The binder covers a surface made mostly of loops on its target, a G-D-S-L family lipolytic protein from Anaerococcus. Aromatic and aliphatic side chains form greasy patches there, among asparagines and charged residues, most of them acidic.

Target sequence: MTKIICLGDSFTQGYLVEDKNYTRFLEKAGFLVRNLGVNGSTTEEMLARYKRFKVEEDDDILVVFGGTNDFLNGISAEFAYKNLKSILDMSNVSKKVLIIPSYVEEESIFPAYKMTNDKIDLLYEIFKEDLSHRKDTYMIDARKVQGRFIDGIHLASDFHEKLTEEILRIIND

Starting sequence of the 65-residue helical minibinder: MEDAEAIRIIRLFLYYVNPALAGHAERASDDELRRVYEKMAARFSPEETDEILRRMLREIRKAQQ

The two are predicted to dock like this:
């Protein structure tokens, strides 16, 4: 049974969607899932968590999905990139999936959402260039994955279903 | 669920979930938060909306402990 290591934040931990998040849909698809999602996690905290994680095997798959909390806290796209790049570089698995975060909802009560989305766009551009030089690392642009906002940040199970379809397409390619 | 209770739950959830949002949640008017609730209610069935609010309340309770 292929193991998928899912490293991330609340989207990965499954807040507000519980058993209907993408990690649970991957389990239903027949994978052993190691969920390393933590609500509110920054990419710096994700890096620290991954450094302590000792259970990688050559045929494992790594899914990395973070950055939103960095940008909500005013952290730069470059700093988030540095942390996410370090995770990708240190991992020895043969297939890696980097997920660029979905947008936070504009026209919300939080003006910082616009600045957050600009940083998500910049993170995409930085990784588009970096990943063009990597052989076993794939990008999913979750800005393009459809779903219903729950609270302006988190997306409902329809997003998680579609995100799972994108991950499976990469895994089965 | 009554609008005032839903607004209170949403404010507390946004306050506790991410420290960067706590100030915005604290300063937001009830009208602004009602807009968040109205979008939720337009997107989800009444049963789904109630379930979302119950999940938010569970996370609030965890954060207060």
């Amino acid at each position: 049974m292929t193991k998928i290591i899912c490293l991330g934040d609340s989207f990965t931990q499954g807040y507000l969607v519980e058993d209907k998040n993408y990690t649970r849909f991957l389990e239903k698809a027949g994978f052993l899932v190691r969920n390393l999602g933590v609500n509110g996690s920054t990419t710096e905290e994700m890096l620290a968590r991954y450094k302590r994680f000792k259970v990688e095997e050559d045929d494992d798959i790594l899914v990395v999905f973070g950055g939103t909390n960095d940008f909500l806290n005013g952290i730069s796209a470059e700093f988030a990139y540095k942390n996410l790049k370090s995770i990708l570089d240190m991992s020895n698995v043969s297939k890696k999936v980097l997920i660029i975060p979905s947008y936070v909802e504009e026209e919300s009560i939080f003006p910082a959402y616009k600045m957050t989305n600009d940083k998500i766009d910049l993170l995409y551009e930085i990784f588009k260039e970096d990943l063009s030089h990597r052989k076993d690392t794939y990008m999913i642009d979750a800005r393009k994955v459809q779903g219903r906002f729950i609270d302006g940040i988190h997306l409902a199970s329809d997003f998680h279903e579609k995100l799972t379809e994108e991950i499976l397409r990469i895994i089965n390619d | 669920m009554e609008d005032a209770e839903a607004i209170r739950i949403i404010r507390l959830f946004l306050y506790y979930v991410n420290p960067a949002l706590a100030g915005h949640a604290e300063r937001a008017s009830d009208d602004e938060l009602r807009r968040v609730y109205e979008k939720m209610a337009a997107r989800f069935s009444p049963e789904e909306t109630d379930e979302i609010l119950r999940r938010m309340l569970r996370e609030i309770r965890k954060a207060q402990q």

Each design in this ranked series is compared with the parent sequence, meaning the best one so far. All structures and effects on binding are computed, and however reasonable they look, none has been measured.

## Design 1: position 20

Q: What does Ala20Thr do in the loop after the binder's first helix?

A: It is predicted to be harmless. Alanine rests against the target's Leu72 and Asn73, while threonine keeps Leu72 and hydrogen-bonds to Asn73. Binder Glu59 loses its contacts with target Tyr15, which may offset the new bond. The parent sequence is unchanged.

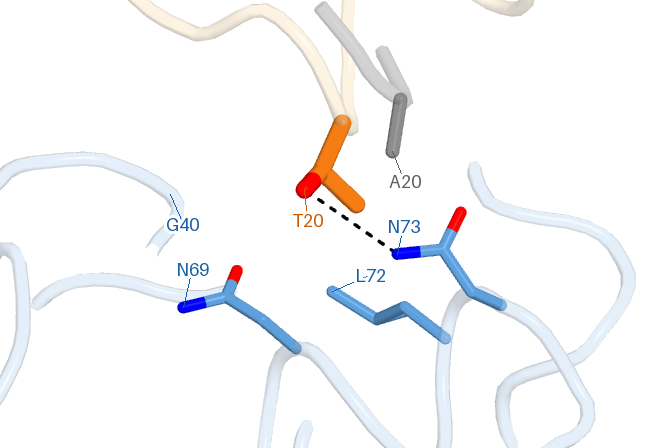
Ala20Thr near target Leu72 and Asn73, with the old binder overlaid on the new pose, the old side chain gray, the new one orange and target residues blue. Here and below, any dashes link polar atoms that lie close in one sampled model; the description keeps to bonds found in a majority of the models.

## Design 2: position 13

Q: How does Phe13Tyr fare in helix 1?

A: The prediction is a harmless change, and it is not kept. Phenylalanine touches target Leu16. Tyrosine also reaches Tyr15 and hydrogen-bonds to Asp151, but binder Glu32 leaves target Ile109 and binder Glu59 loses its hydrogen bond to Tyr15.

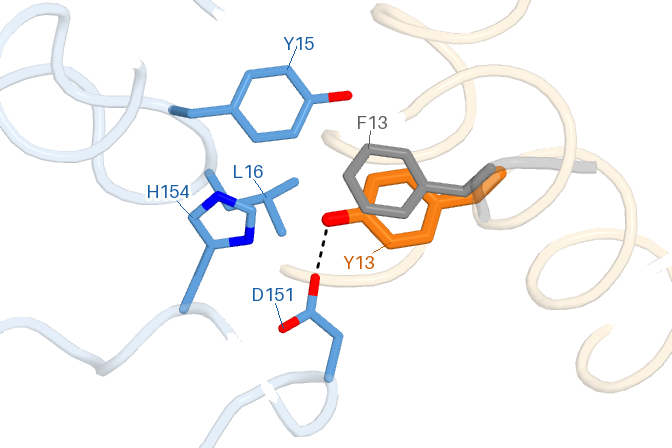
Phe13Tyr with target Tyr15, Leu16 and Asp151.

## Design 3: position 14

Q: What follows from Leu14Phe in helix 1?

A: This mutation is predicted to be helpful and joins the parent sequence. Leucine meets only Phe110 on the target, whereas phenylalanine spans Ile109, Phe110 and Asp151. The broader ring probably covers this largely hydrophobic patch better, outweighing the loss of binder Glu32's contact with Ile109 and binder Glu48's salt bridge to target Arg148.

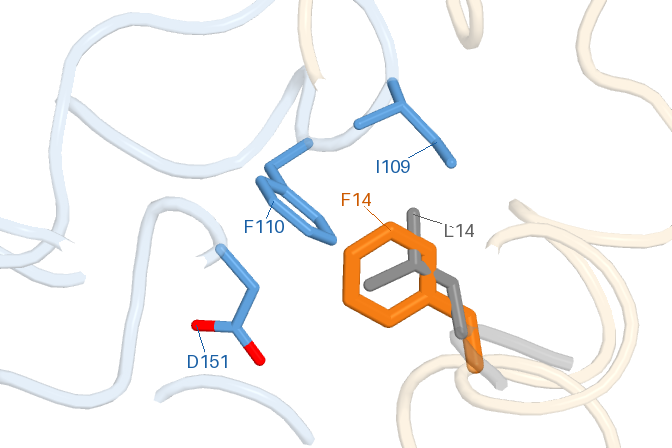
Leu14Phe with target Ile109, Phe110 and Asp151.

## Design 4: positions 25, 44 and 48

Q: What happens with Ala25Trp+Phe44Tyr+Glu48Asp?

A: The combination is predicted to be very harmful and is dropped. In the parent sequence, Ala25 in helix 2 has no lasting target contact, loop residue Phe44 lies against target Arg148, Phe149, Ile150 and Ala156, and Glu48 in helix 4 grazes Arg148. The variant cannot be placed reliably on the target, and no single mutation can be blamed.

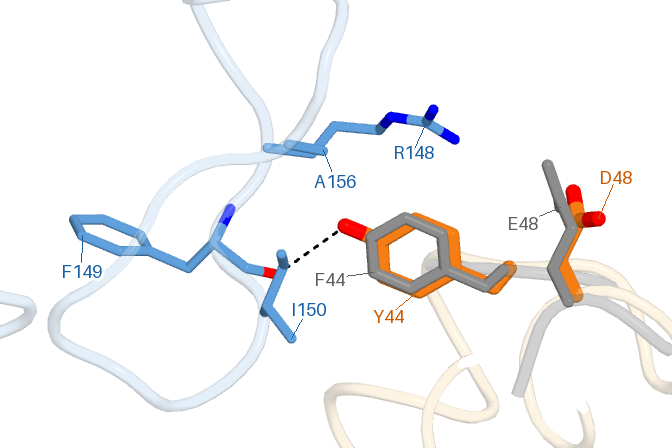
Phe44Tyr+Glu48Asp with target Arg148, Phe149, Ile150 and Ala156.

## Design 5: position 40

Q: What does Met40Trp do in helix 3?

A: It is predicted to be harmful, so methionine stays. Tryptophan turns a glancing contact with target Ile150 into a fuller one, but the interface shifts. Despite some gains elsewhere, binder Phe14, Ala20 and Leu21 lose target Ile109, Leu72 and Ile153, respectively. The bulky ring may unsettle the way the binder sits.

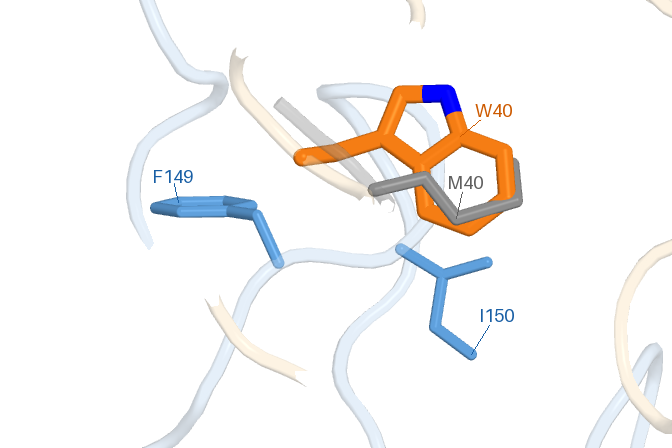
Met40Trp with target Phe149 and Ile150.

## Design 6: position 21

Q: How does the loop mutation Leu21Trp fare?

A: A harmful effect is predicted, and leucine stays. Both side chains touch target Phe110 and Ile153, so the extra bulk finds no new partner. Binder Glu48 regains its salt bridge, but binder Ala20 leaves target Leu72 and binder Arg55 nears the target's like-charged Lys20, either of which may contribute to the decline.

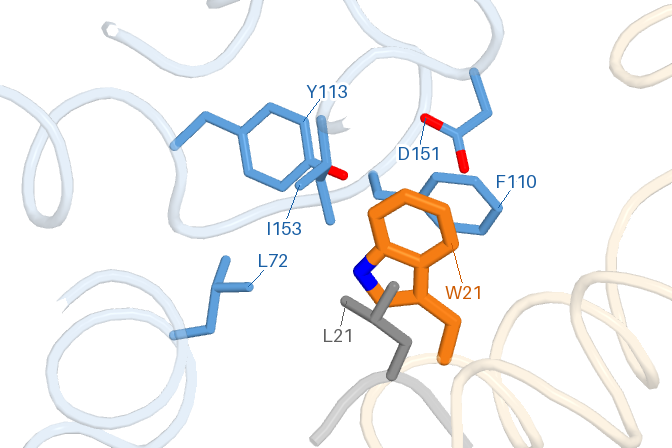
Leu21Trp with target Leu72, Phe110 and Ile153.

## Design 7: positions 17, 18 and 59

Q: What happens with Val17Asn+Asn18Thr+Glu59Ala?

A: Together they are predicted to be helpful, and all enter the parent sequence. In helix 1, Asn17 keeps valine's contacts with target Tyr15 and Asn39 and adds a hydrogen bond to Tyr15. Loop residue 18 exchanges a hydrogen bond to target Asn69 for faint contact with Leu72 and Ile153. In helix 4, Ala59 still touches Tyr15, without glutamate's hydrogen bond. Asparagine may be the better partner for that tyrosine, but no mutation is tested alone.

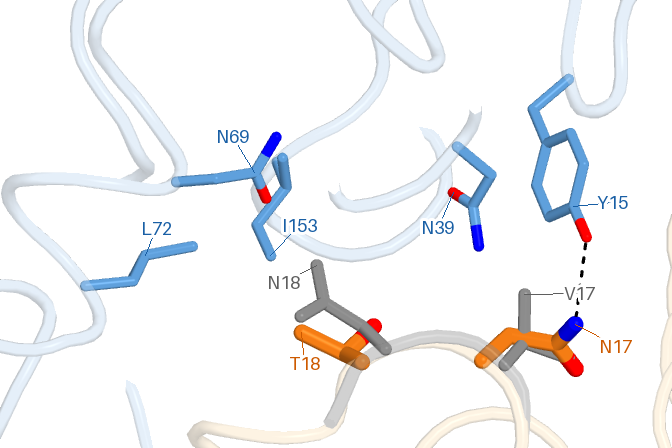
Val17Asn+Asn18Thr with target Tyr15, Asn39 and Asn69.

## Design 8: positions 21, 25 and 40

Q: What follows from Leu21Ile+Ala25Pro+Met40Gln?

A: This set is predicted to be severely harmful and is discarded. In the parent sequence, Leu21 touches target Phe110 and Tyr113, Ala25 touches Phe110, and Met40 brushes Ile150. The variant yields no trustworthy arrangement of the complex. Proline could distort helix 2, though the other mutations may matter as much.

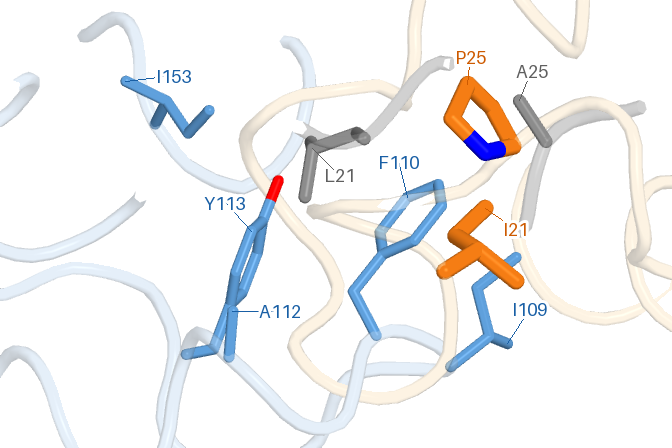
Leu21Ile+Ala25Pro overlaid on the parent sequence's pose, with target Phe110, Tyr113 and Ile153.

## Design 9: position 13

Q: How does Phe13Tyr fare in the current parent sequence?

A: Again it is predicted to be harmless and is not kept. Phenylalanine now touches target Tyr15 and Leu16. Tyrosine keeps Leu16 and trades Tyr15 for a hydrogen bond to Asp151, apparently an even exchange.

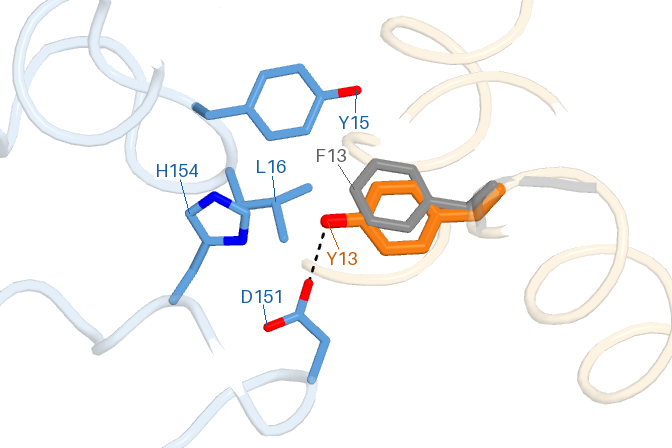
Phe13Tyr with target Tyr15, Leu16 and Asp151.

## Design 10: position 43

Q: What does Arg43Pro do in helix 3?

A: It is predicted to be very harmful, so arginine stays. The backbone hydrogen bond to target Arg148 survives, but the salt bridge to Glu105 and the contact with Phe149 disappear. Binder Phe44 and Met56 also lose target Ile150 and Leu16, respectively. Both the missing charge and proline's strain on a helix are plausible causes.

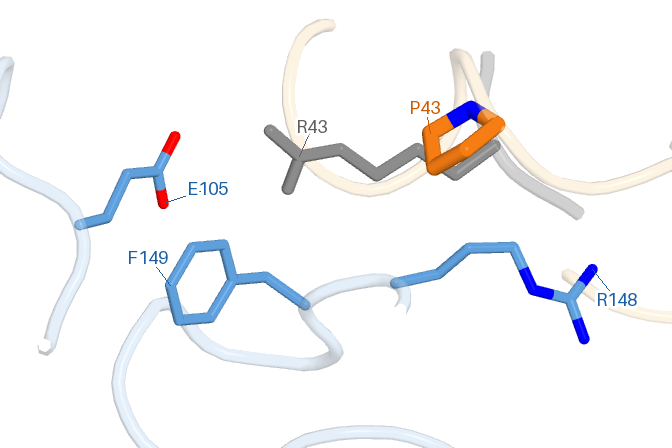
Arg43Pro with target Glu105, Arg148 and Phe149.

## Design 11: position 18

Q: What comes of the loop mutation Thr18Tyr?

A: The change is predicted to be harmful and is dropped. Threonine only skims target Leu72 and Ile153, while tyrosine lies against Ile153 and hydrogen-bonds to His154. These added contacts do not explain the decline.

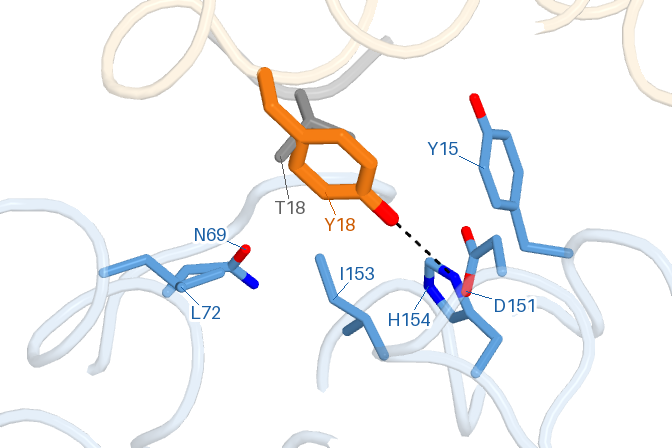
Thr18Tyr with target Leu72, Ile153 and His154.

## Design 12: position 13

Q: How does Phe13Ala fare in helix 1?

A: Alanine is predicted to be helpful and joins the parent sequence. The ring's packing against target Tyr15 and Leu16 shrinks to a light touch on Tyr15, and binder Asn17 loses its backbone hydrogen bond to target Asn39. The contacts do not account for the gain, although a small residue might let the helix settle more comfortably.

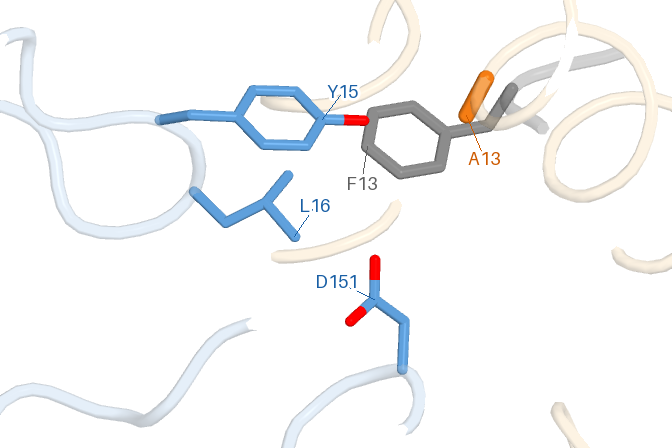
Phe13Ala with target Tyr15, Leu16 and Asp151.

## Design 13: position 20

Q: What does the loop mutation Ala20Gly do?

A: It is predicted to be harmless, and alanine stays. Without the methyl group that rests on target Leu72, the residue only grazes Leu72 and Asn73. Among other shifts, binder Pro19 and Leu21 pick up target Gly40 and Ile153, respectively, perhaps compensating.

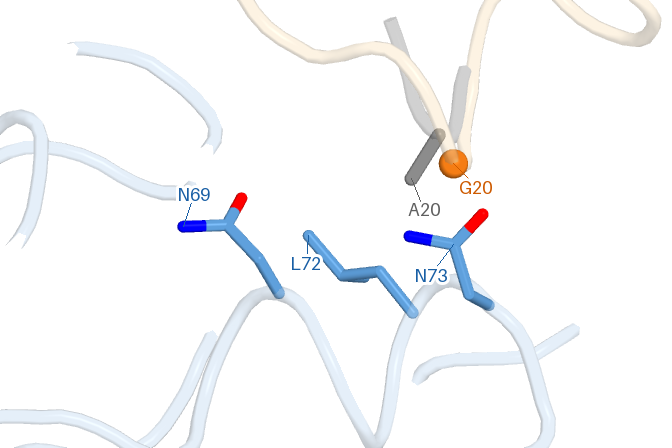
Ala20Gly with target Asn69, Leu72 and Asn73.

## Design 14: position 1

Q: What follows from Met1Ile at the binder's amino terminus?

A: A harmless change is predicted, leaving the parent sequence as it is. Neither side chain makes a lasting contact with the target, which probably explains why.

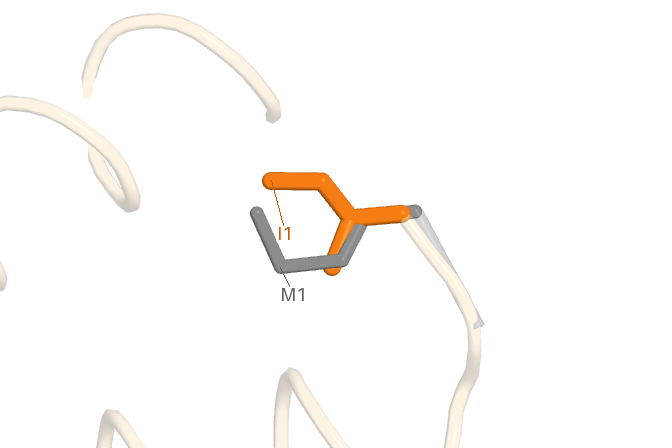
Met1Ile, with no target residue near enough to be drawn.

## Design 15: position 55

Q: How does Arg55Ile fare in helix 4?

A: The swap is predicted to be harmless but is not kept. Arginine lies along target Leu16, Val17 and Glu18, hydrogen-bonding to the Leu16 backbone and pairing with Glu18's charge. Isoleucine simply packs against Leu16 and Glu18. The polar bonds may be worth little overall, as is common where water competes for them.

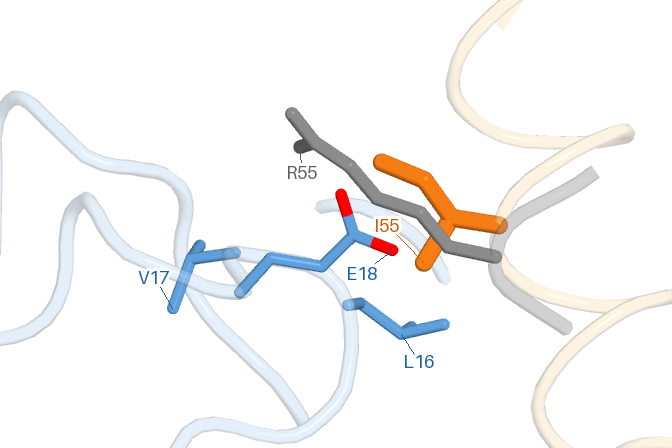
Arg55Ile with target Leu16, Val17 and Glu18.

## Design 16: position 44

Q: What does Phe44Leu do in the loop after helix 3?

A: It is predicted to be harmless, and phenylalanine stays. Of the target's Arg148, Phe149, Ile150 and Ala156, leucine retains only Arg148. New contacts elsewhere, including binder Met40 with target Asp151, may make up the difference.

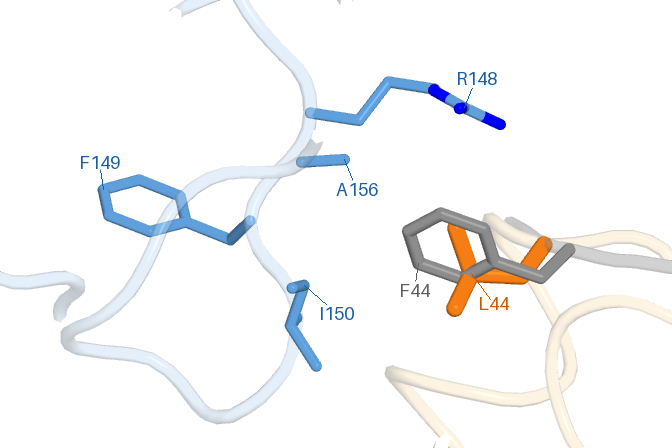
Phe44Leu with target Arg148, Phe149, Ile150 and Ala156.

## Design 17: position 44

Q: What comes of Phe44His in the same loop?

A: Histidine is predicted to be harmless and is not carried forward. It gives up phenylalanine's broad packing but still touches target Arg148, and hydrogen-bonds to that residue and the Phe149 backbone. Binder Glu48 also forms a salt bridge with Arg148. Polar contacts seem able to replace hydrophobic ones here.

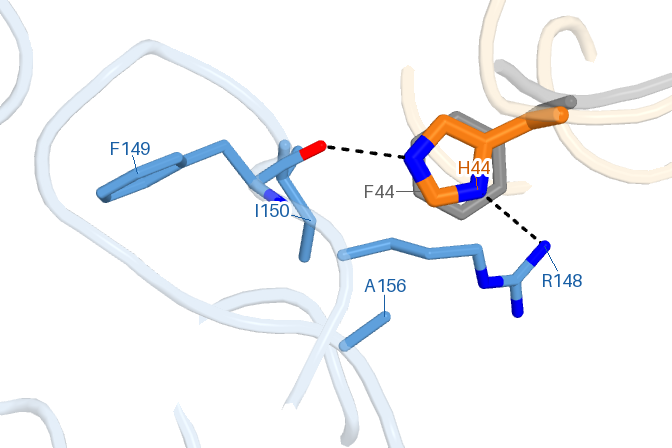
Phe44His with target Arg148, Phe149, Ile150 and Ala156.

## What the predictions favor

The best design carries Phe13Ala+Leu14Phe+Val17Asn+Asn18Thr+Glu59Ala. It ranks far above the start in predicted binding, and its interface is modelled with confidence.

Its sequence: MEDAEAIRIIRLAFYYNTPALAGHAERASDDELRRVYEKMAARFSPEETDEILRRMLRAIRKAQQ

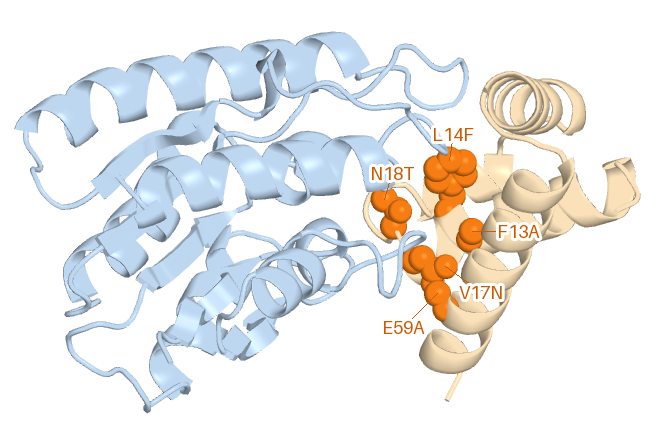
The whole final complex, with the target pale blue, the binder pale orange and side chains that differ from the start as orange spheres.

The predictions favor phenylalanine at binder position 14, over target Ile109 and Phe110, and alanine in preference to an aromatic ring at 13. They favor binder Asn17, Thr18 and Ala59 as a group, with 17 and 59 meeting target Tyr15. They also support keeping binder Leu21 against target Phe110, binder Met40 against target Ile150, and binder Arg43 paired with target Glu105, although only proline is tried in that arginine's place.

Other binder positions at the interface are more forgiving: 20 accepts alanine, threonine or glycine, 44 accepts phenylalanine, leucine or histidine, and 55 accepts arginine or isoleucine.

The predictions disfavor tryptophan at binder position 21 or 40, tyrosine at 18 and proline at 43, along with both combinations that alter position 25. Overall, they favor side chains sized to each patch of this target, since an extra contact or hydrogen bond does not by itself improve predicted binding.